# Fitting a minibinder to a leucine zipper domain-containing protein

A tyrosine stands out from one helix of the target, a leucine zipper domain-containing protein from Gammaproteobacteria. Around it lie arginines, lysines and small nonpolar patches, and against this surface sits a helical minibinder of 67 residues.

Target sequence: MNSHKHARLTPMGRALLVSRVLEMGWTVVAASHAAGISCRTGYKWLARFKAEGPSGLLDRSSRPRRMPRAMSAEEQSNLELLRRQRWPLWRIAMRAGRGMGTVSRCMKRLGLSRLASLEP

Starting binder: SSEHIEEIMRLAELIAENPGYLPSLEDYVEENFDDETFAKLMEAMFEMVDYGETLEEVRAKVEAILA

Computed backbone of the complex, before any changes:
């Protein structure tokens, strides 16, 4: 099927592309090539993932409605521990099952937004 | 040019407050730059989001990319 350069990615294919880049360390170029899409399309899916987390990879009609969940003090402490291990925001969001915006606001509230400011 | 740098930095400031603005920057740079420059600008924005880089640090990257 690799001869068909207009293959449309499914949500699973989009998730695989994102995982290859973020978890496996592939370049976006390599991951896009393997998926049979342009590099621009690859960066578009990564941007949606960075903006919305895993739900950004779904088709719009399949996206769940927003389901607000308060973050407990225990959850916040767990996110802090991950950030102090110098985790990038995307990894924290994936581990916690939270949106990137939620984690970003939490890090700002805790004063942990800037990794370069953390202790060695 | 400098107009692009300023618009990219305006969008970067929005993204720093809310990563949900990433697709807006992606649309802007896709329309205005070749594939190589597009990739470099997107990578700079992803790094800003993930590592909490300052807008001053990000501007230096954008200026270097567009030099």
């Amino acid at each position: 099927m690799n001869s068909h350069k207009h293959a449309r990615l499914t949500p699973m294919g989009r998730a695989l592309l994102v995982s290859r880049v973020l978890e496996m360390g592939w370049t976006v170029v390599a991951a896009s090539h393997a998926a049979g899409i342009s590099c621009r399309t690859g960066y578009k899916w990564l941007a949606r993932f960075k903006a919305e987390g895993p739900s950004g990879l779904l088709d719009r009609s399949s996206r769940p409605r927003r389901m607000p969940r308060a973050m407990s003090a225990e959850e916040q402490s767990n996110l802090e521990l991950l950030r102090r291990q110098r985790w990038p925001l995307w990894r924290i969001a994936m581990r916690a099952g939270r949106g990137m915006g939620t984690v970003s606001r939490c890090m700002k509230r805790l004063g942990l937004s800037r990794l370069a400011s953390l202790e060695p | 040019s400098s107009e692009h740098i300023e618009e990219i930095m305006r969008l970067a400031e929005l993204i720093a407050e809310n990563p949900g603005y990433l697709p807006s920057l992606e649309d802007y740079v896709e329309e205005n730059f070749d594939d190589e420059t597009f990739a470099k600008l997107m990578e700079a924005m992803f790094e800003m989001v993930d590592y909490g880089e300052t807008l001053e640090e990000v501007r230096a990257k954008v200026e270097a990319i567009l030099a």

The tyrosine is the target's Y43, and the binder's third helix wraps it with F38, A39, M42, E43 and F46. Each round makes one change to the incumbent, the best design so far. Every structure and outcome here is a model's prediction, untested by experiment.

## The binder's outskirts

L55, in the binder's fourth helix, has no lasting contact with the target. Does L55W make the modelled binder stick better? No, predicted binding is worse, and the starting design remains the incumbent. The variant cannot be placed reliably on the target, so contacts offer no explanation. The bulky tryptophan may disturb the packing of the binder's own helices.

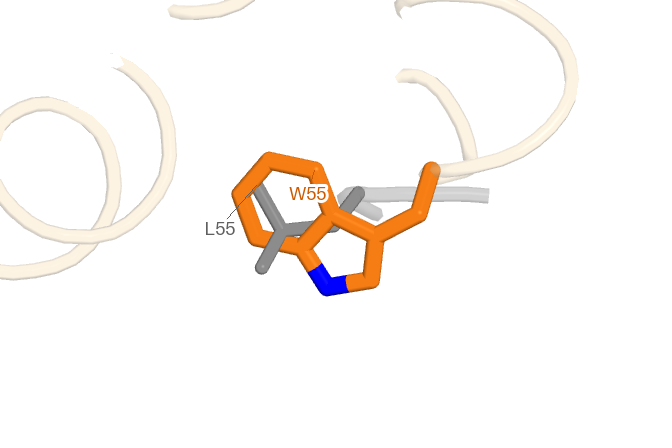
L55W, with no target residue near enough to draw; close-ups show the old side chain in gray, the new one in orange and target residues in blue. The close-ups each come from a single predicted structure, whose polar contacts are dashed; a bond that most other predictions lack is treated as absent in the text.

The binder's M48, in the third helix, also makes no steady contact. Should we expect M48F to boost binding? No, expect about the same, so methionine stays. Phenylalanine does not engage the target either, which suggests that this exchange of nonpolar side chains goes unnoticed at the interface.

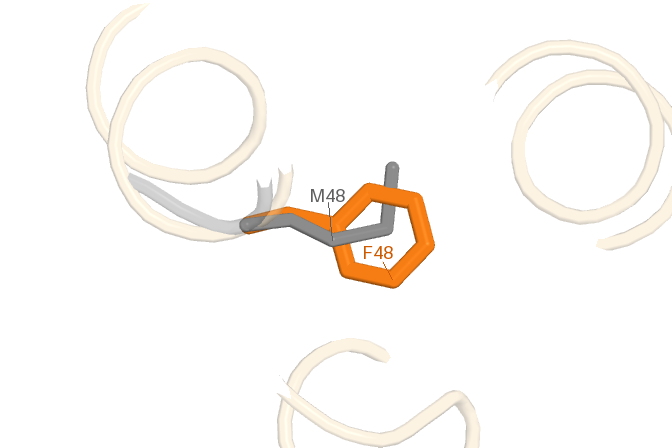
M48F, with no target residue close enough to be shown.

G20, in the binder's second helix, only grazes the target's A51. Does G20W improve the computed affinity? No, predicted affinity is steady, and the change is set aside. Tryptophan reaches the target's E52 and rests against it, but a contact with a charged residue at the rim probably buries too little nonpolar surface to matter.

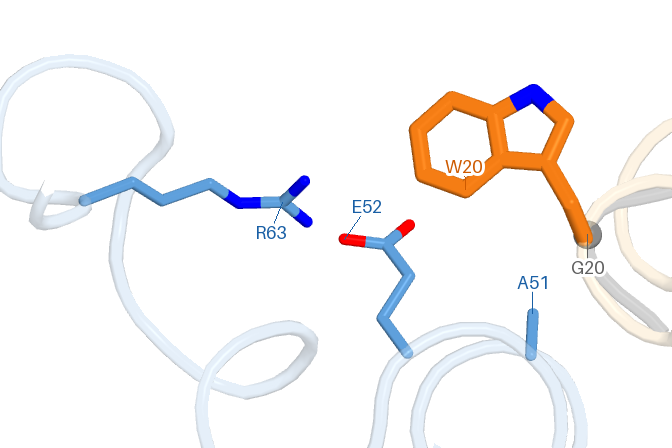
G20W with the target's A51, E52 and R63.

## Acidic side chains on a basic surface

The binder's E30, in the second helix, forms a salt bridge with the target's K44. It also leans on the target's R40 and hydrogen-bonds to it through its own backbone. Does E30D make the modelled binder hold on better? Yes, predicted binding improves greatly, and this design becomes the incumbent.

Aspartate keeps the backbone hydrogen bond and forms salt bridges with both R40 and K44. It carries the same charge on a side chain one carbon shorter, which likely positions that charge better and leaves less flexibility to lose on binding.

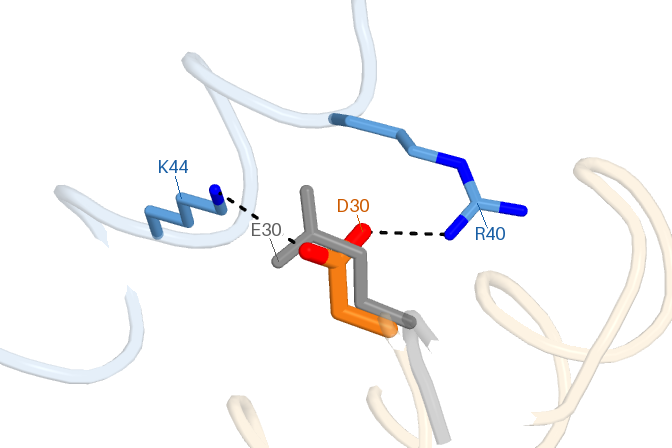
E30D with the target's R40 and K44.

D50, in the binder's third helix, pairs with the target's K50 and nestles against K50, P88 and W90. Its backbone hydrogen-bonds to the target's R83 and L89, and its side chain to the backbone of L89 and W90. Should we expect a boost from D50I? No, expect a steep decline, so aspartate stays.

No trustworthy bound arrangement emerges for the variant. Isoleucine's side chain can form neither salt bridges nor hydrogen bonds, so it probably strands polar groups that the carboxylate satisfies.

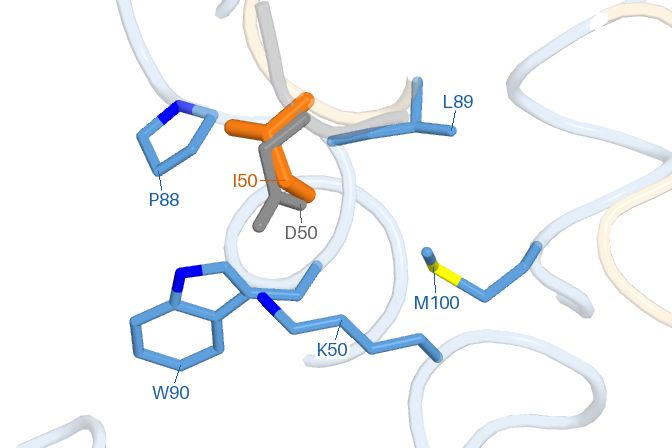
D50I laid onto the earlier design's pose, with the target's K50, P88, L89, W90 and M100.

In the second helix, the binder's E26 lies against the target's K44. Does E26I raise the computed affinity? No, predicted affinity holds level, and the incumbent stands. Isoleucine touches the target's K44 and A47, while the binder's P19 picks up the target's M100. The charge at position 26 seems dispensable, and these added nonpolar contacts bring no evident benefit.

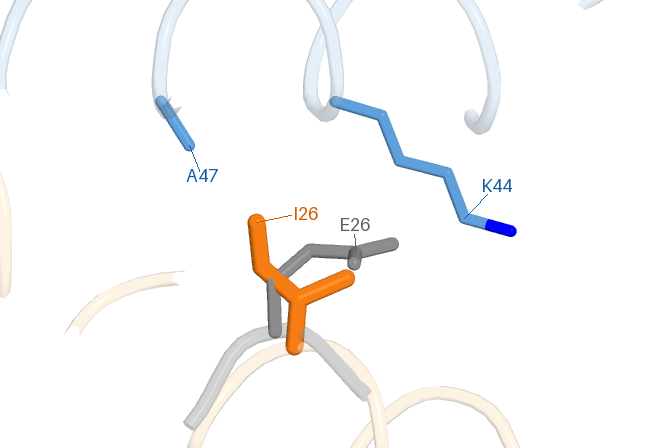
E26I with the target's K44 and A47.

## Along the first and second helices

The binder's G20 has no side chain and just brushes the target's A51. Does G20A help the modelled binder stick? No, predicted binding stays roughly where it is, and glycine is kept. Alanine makes the same faint contact with A51, so its methyl group appears to fit without finding anything useful to do.

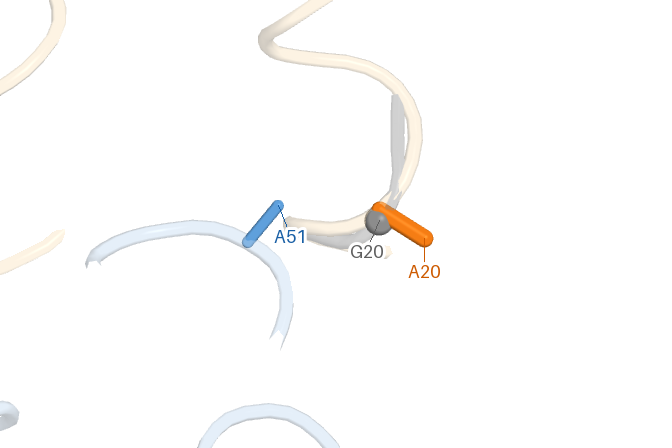
G20A with the target's A51.

E17, in the binder's first helix, makes a salt bridge with the target's K108. Should we expect E17T to strengthen binding? No, expect a decline, and glutamate remains. Threonine hydrogen-bonds to K108 through its backbone, but the salt bridge is gone. A short, neutral residue apparently cannot make up for the lost attraction between charges.

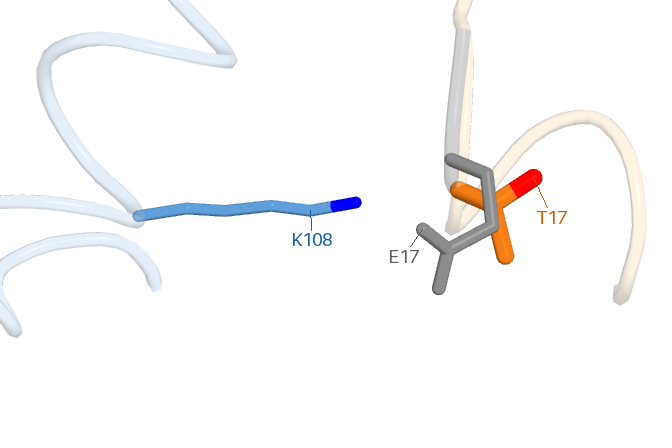
E17T with the target's K108.

Next door, the backbone of the binder's A16 hydrogen-bonds to the same target lysine. Does A16I improve the modelled affinity? No, predicted affinity drops, leaving the incumbent in place. Isoleucine only skims the target's S104 and K108, and the hydrogen bond disappears. Its branched side chain is bulkier and less suited to a helix than alanine's, and may nudge the backbone out of position.

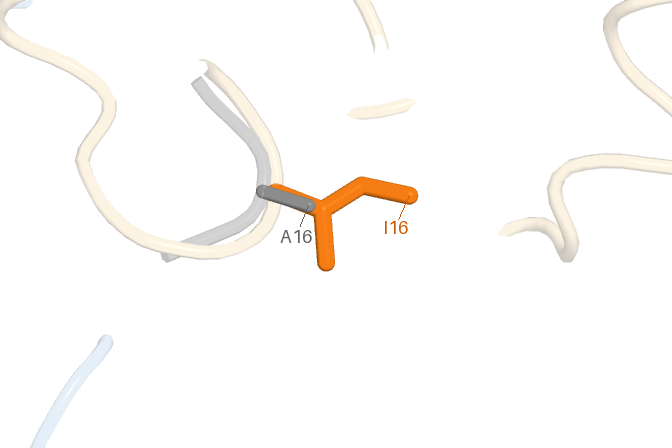
A16I, with no target residue near enough to appear.

Back in the second helix, the binder's E26 still rests on the target's K44. Does E26Y make the modelled binder stick better? Yes, predicted binding improves, and E26Y joins E30D in the incumbent.

Tyrosine lies against the target's R40, Y43 and K44 and hydrogen-bonds to the backbone of R40, although the binder's D30 gives up its salt bridge to K44. Since isoleucine brings no gain here, the benefit likely comes from the ring's reach and its hydroxyl, beyond simply removing the charge.

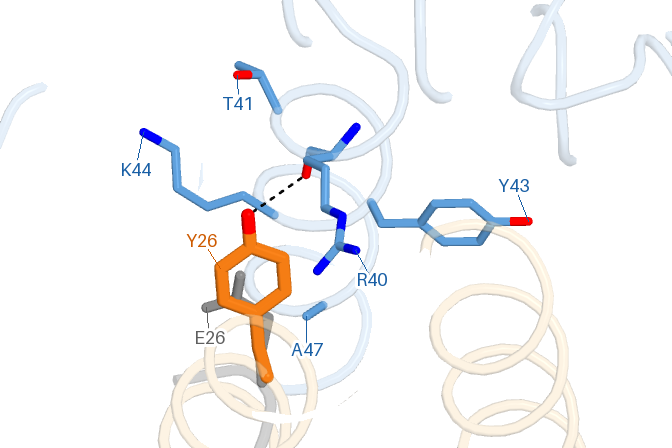
E26Y with the target's R40, T41, Y43, K44 and A47.

## Along the third and fourth helices

The binder's M42 is part of the cluster pressing on the target's Y43. Should we expect M42L to boost binding? Yes, a boost is predicted, and the incumbent now carries M42L alongside E26Y and E30D. Leucine touches the same tyrosine, so the contacts alone do not explain the gain. Being less flexible than methionine and comfortable in a helix, it may present a better prepared surface to the ring.

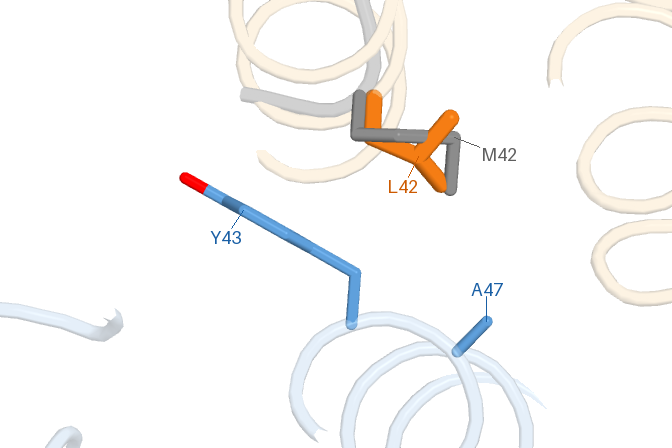
M42L with the target's Y43 and A47.

One turn along, the binder's F46 spans the target's Y43, L46, A47 and K50. Does F46Y improve the computed affinity? No, predicted affinity falls, and phenylalanine is retained.

Tyrosine keeps those neighbors and adds hydrogen bonds to the backbone of the target's Y43 and A47. Elsewhere, the binder's P19 meets the target's G101, while the binder's L22 leaves the target's A51. Burying a hydroxyl in this largely nonpolar spot may cost more than the new bonds repay.

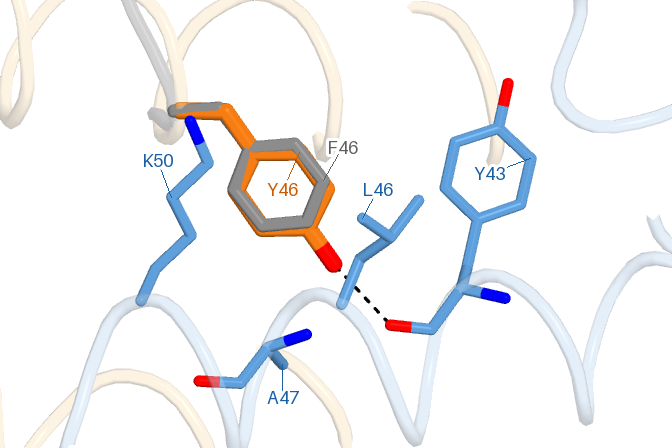
F46Y with the target's Y43, L46, A47 and K50.

From the fourth helix, the binder's E57 forms a salt bridge with R114 in a target loop. Does E57D give the modelled binder a better grip? No, predicted binding worsens, so glutamate stays. Aspartate has no stable target contact, though the binder's T54 now touches R114. The shortening that helps at position 30 probably leaves this charge too far from its partner.

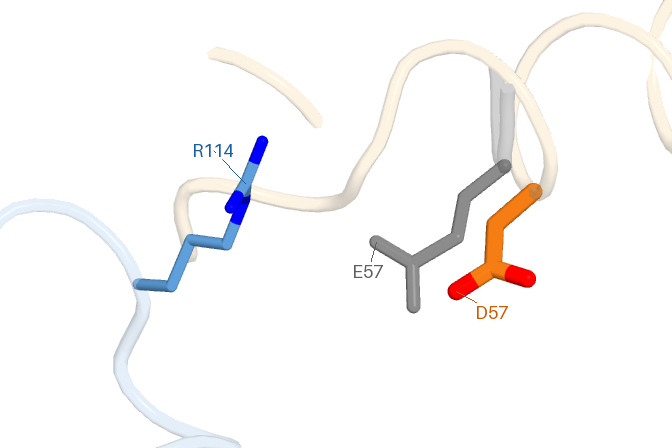
E57D with the target's R114.

The ring of the binder's F46 still covers the target's Y43, L46, A47 and K50. Should we expect F46L to strengthen binding? No, expect a large decline, and the incumbent is unchanged.

Leucine reaches the target's L46 and K50 but misses Y43 and A47. The binder's T54 gains contact with the target's R114, yet the binder's P19 and Y51 lose the target's M100 and P88, respectively, and the side chain of its D50 loses the bond to the target's L89 backbone. The smaller residue likely underfills the site and unsettles the wider interface.

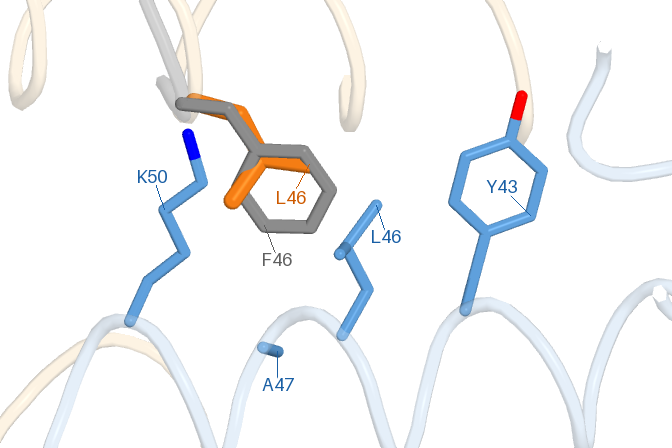
F46L with the target's Y43, L46, A47 and K50.

## The patch around the target's A51

L22, in the binder's second helix, sits against the target's K50 and A51. Does L22E increase the modelled affinity? No, predicted affinity drops sharply, and leucine is kept.

Glutamate finds no lasting partner, despite the nearby lysine. The binder's Y26 gains the target's A47, but the binder's A16, P19 and P23 lose their respective contacts with the target's K108, M100 and A51. The patch probably offers alanine's methyl group and lysine's hydrocarbon stem, a poor setting for a charge.

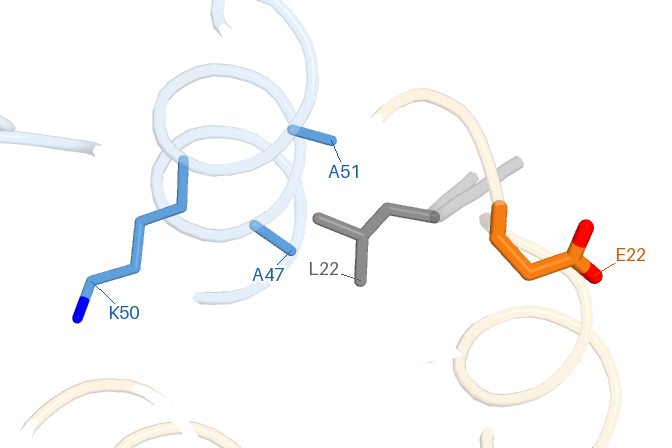
L22E with the target's A47, K50 and A51.

The binder's G20 remains at the fringe of the target's A51. Does G20F make the modelled binder stick better? No, predicted binding is weaker, and glycine stays. Phenylalanine scarcely meets the target's A51 and E52. Meanwhile, the binder's L22 slips off A51, and its D50 side chain loses the bond to the target's L89 backbone. Size alone cannot be the reason, since tryptophan is tolerated, and why the two rings differ is unclear.

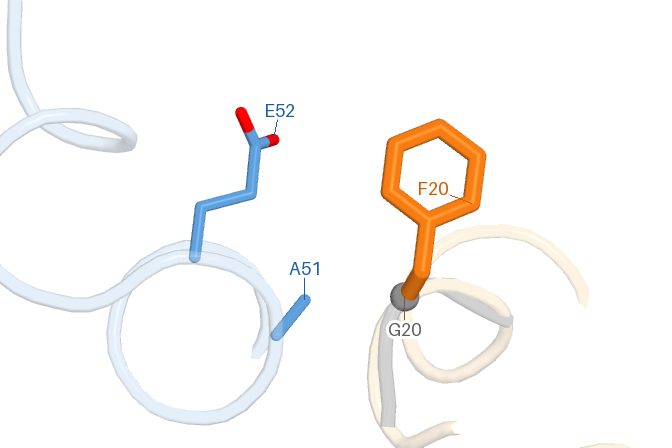
G20F with the target's A51 and E52.

The ring of the binder's P23, in the second helix, rests on the target's A51. Should we expect P23K to boost binding? No, expect a decline, so proline remains.

Lysine makes no steady target contact. The binder's L22 shifts from the target's A51 to A47, the binder's P19 leaves the target's M100, and the binder's Y26 loses its bond to the target's R40 backbone. Proline's compact, rigid ring may help seat this helix, while a positive charge probably suits so basic a surface poorly.

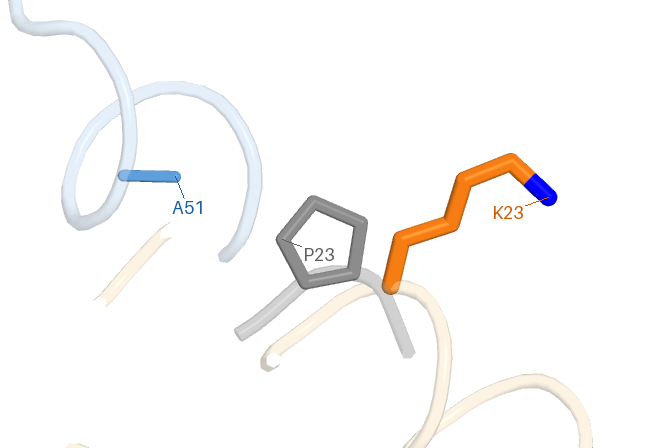
P23K with the target's A51.

## The interface as a whole

The best design combines E26Y, E30D and M42L. It is predicted to bind far better than the starting design, and its interface is modelled with confidence.

Final binder: SSEHIEEIMRLAELIAENPGYLPSLYDYVDENFDDETFAKLLEAMFEMVDYGETLEEVRAKVEAILA

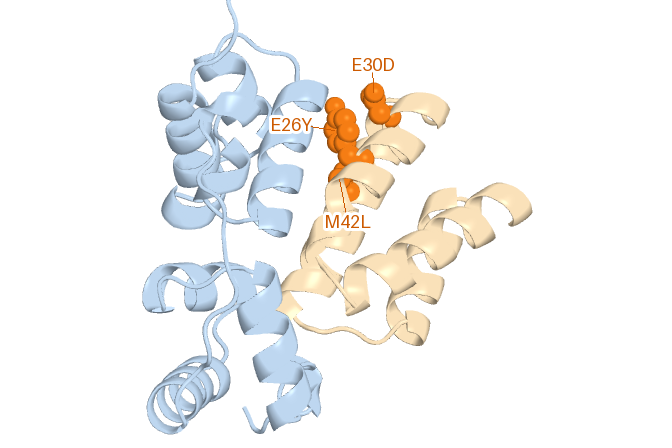
The final complex, with the target in pale blue, the binder in pale orange and the side chains from E26Y, E30D and M42L as orange spheres.

The predictions favor a closely fitted, mostly nonpolar surface over the target helix bearing Y43. On the binder, this means leucine at 42, phenylalanine at 46 and a tyrosine at 26 that also reaches the target's backbone. The binder's L22 and P23 extend that surface over the target's A51.

Around this center, the predictions favor acidic side chains of suitable length. The binder's D30 and D35 pair with the target's R40, while its longer E17 and E57 reach the target's K108 and R114. The binder's D50 serves both the target's K50 and the backbone of the target's L89 and W90.

The computed results argue against removing the binder's charge at 17 or 50, shortening 57, putting glutamate at 22 or lysine at 23, crowding 16, and either shrinking F46 or giving it a hydroxyl. Larger side chains at the outlying positions 20, 48 and 55 bring no predicted gain and sometimes a loss.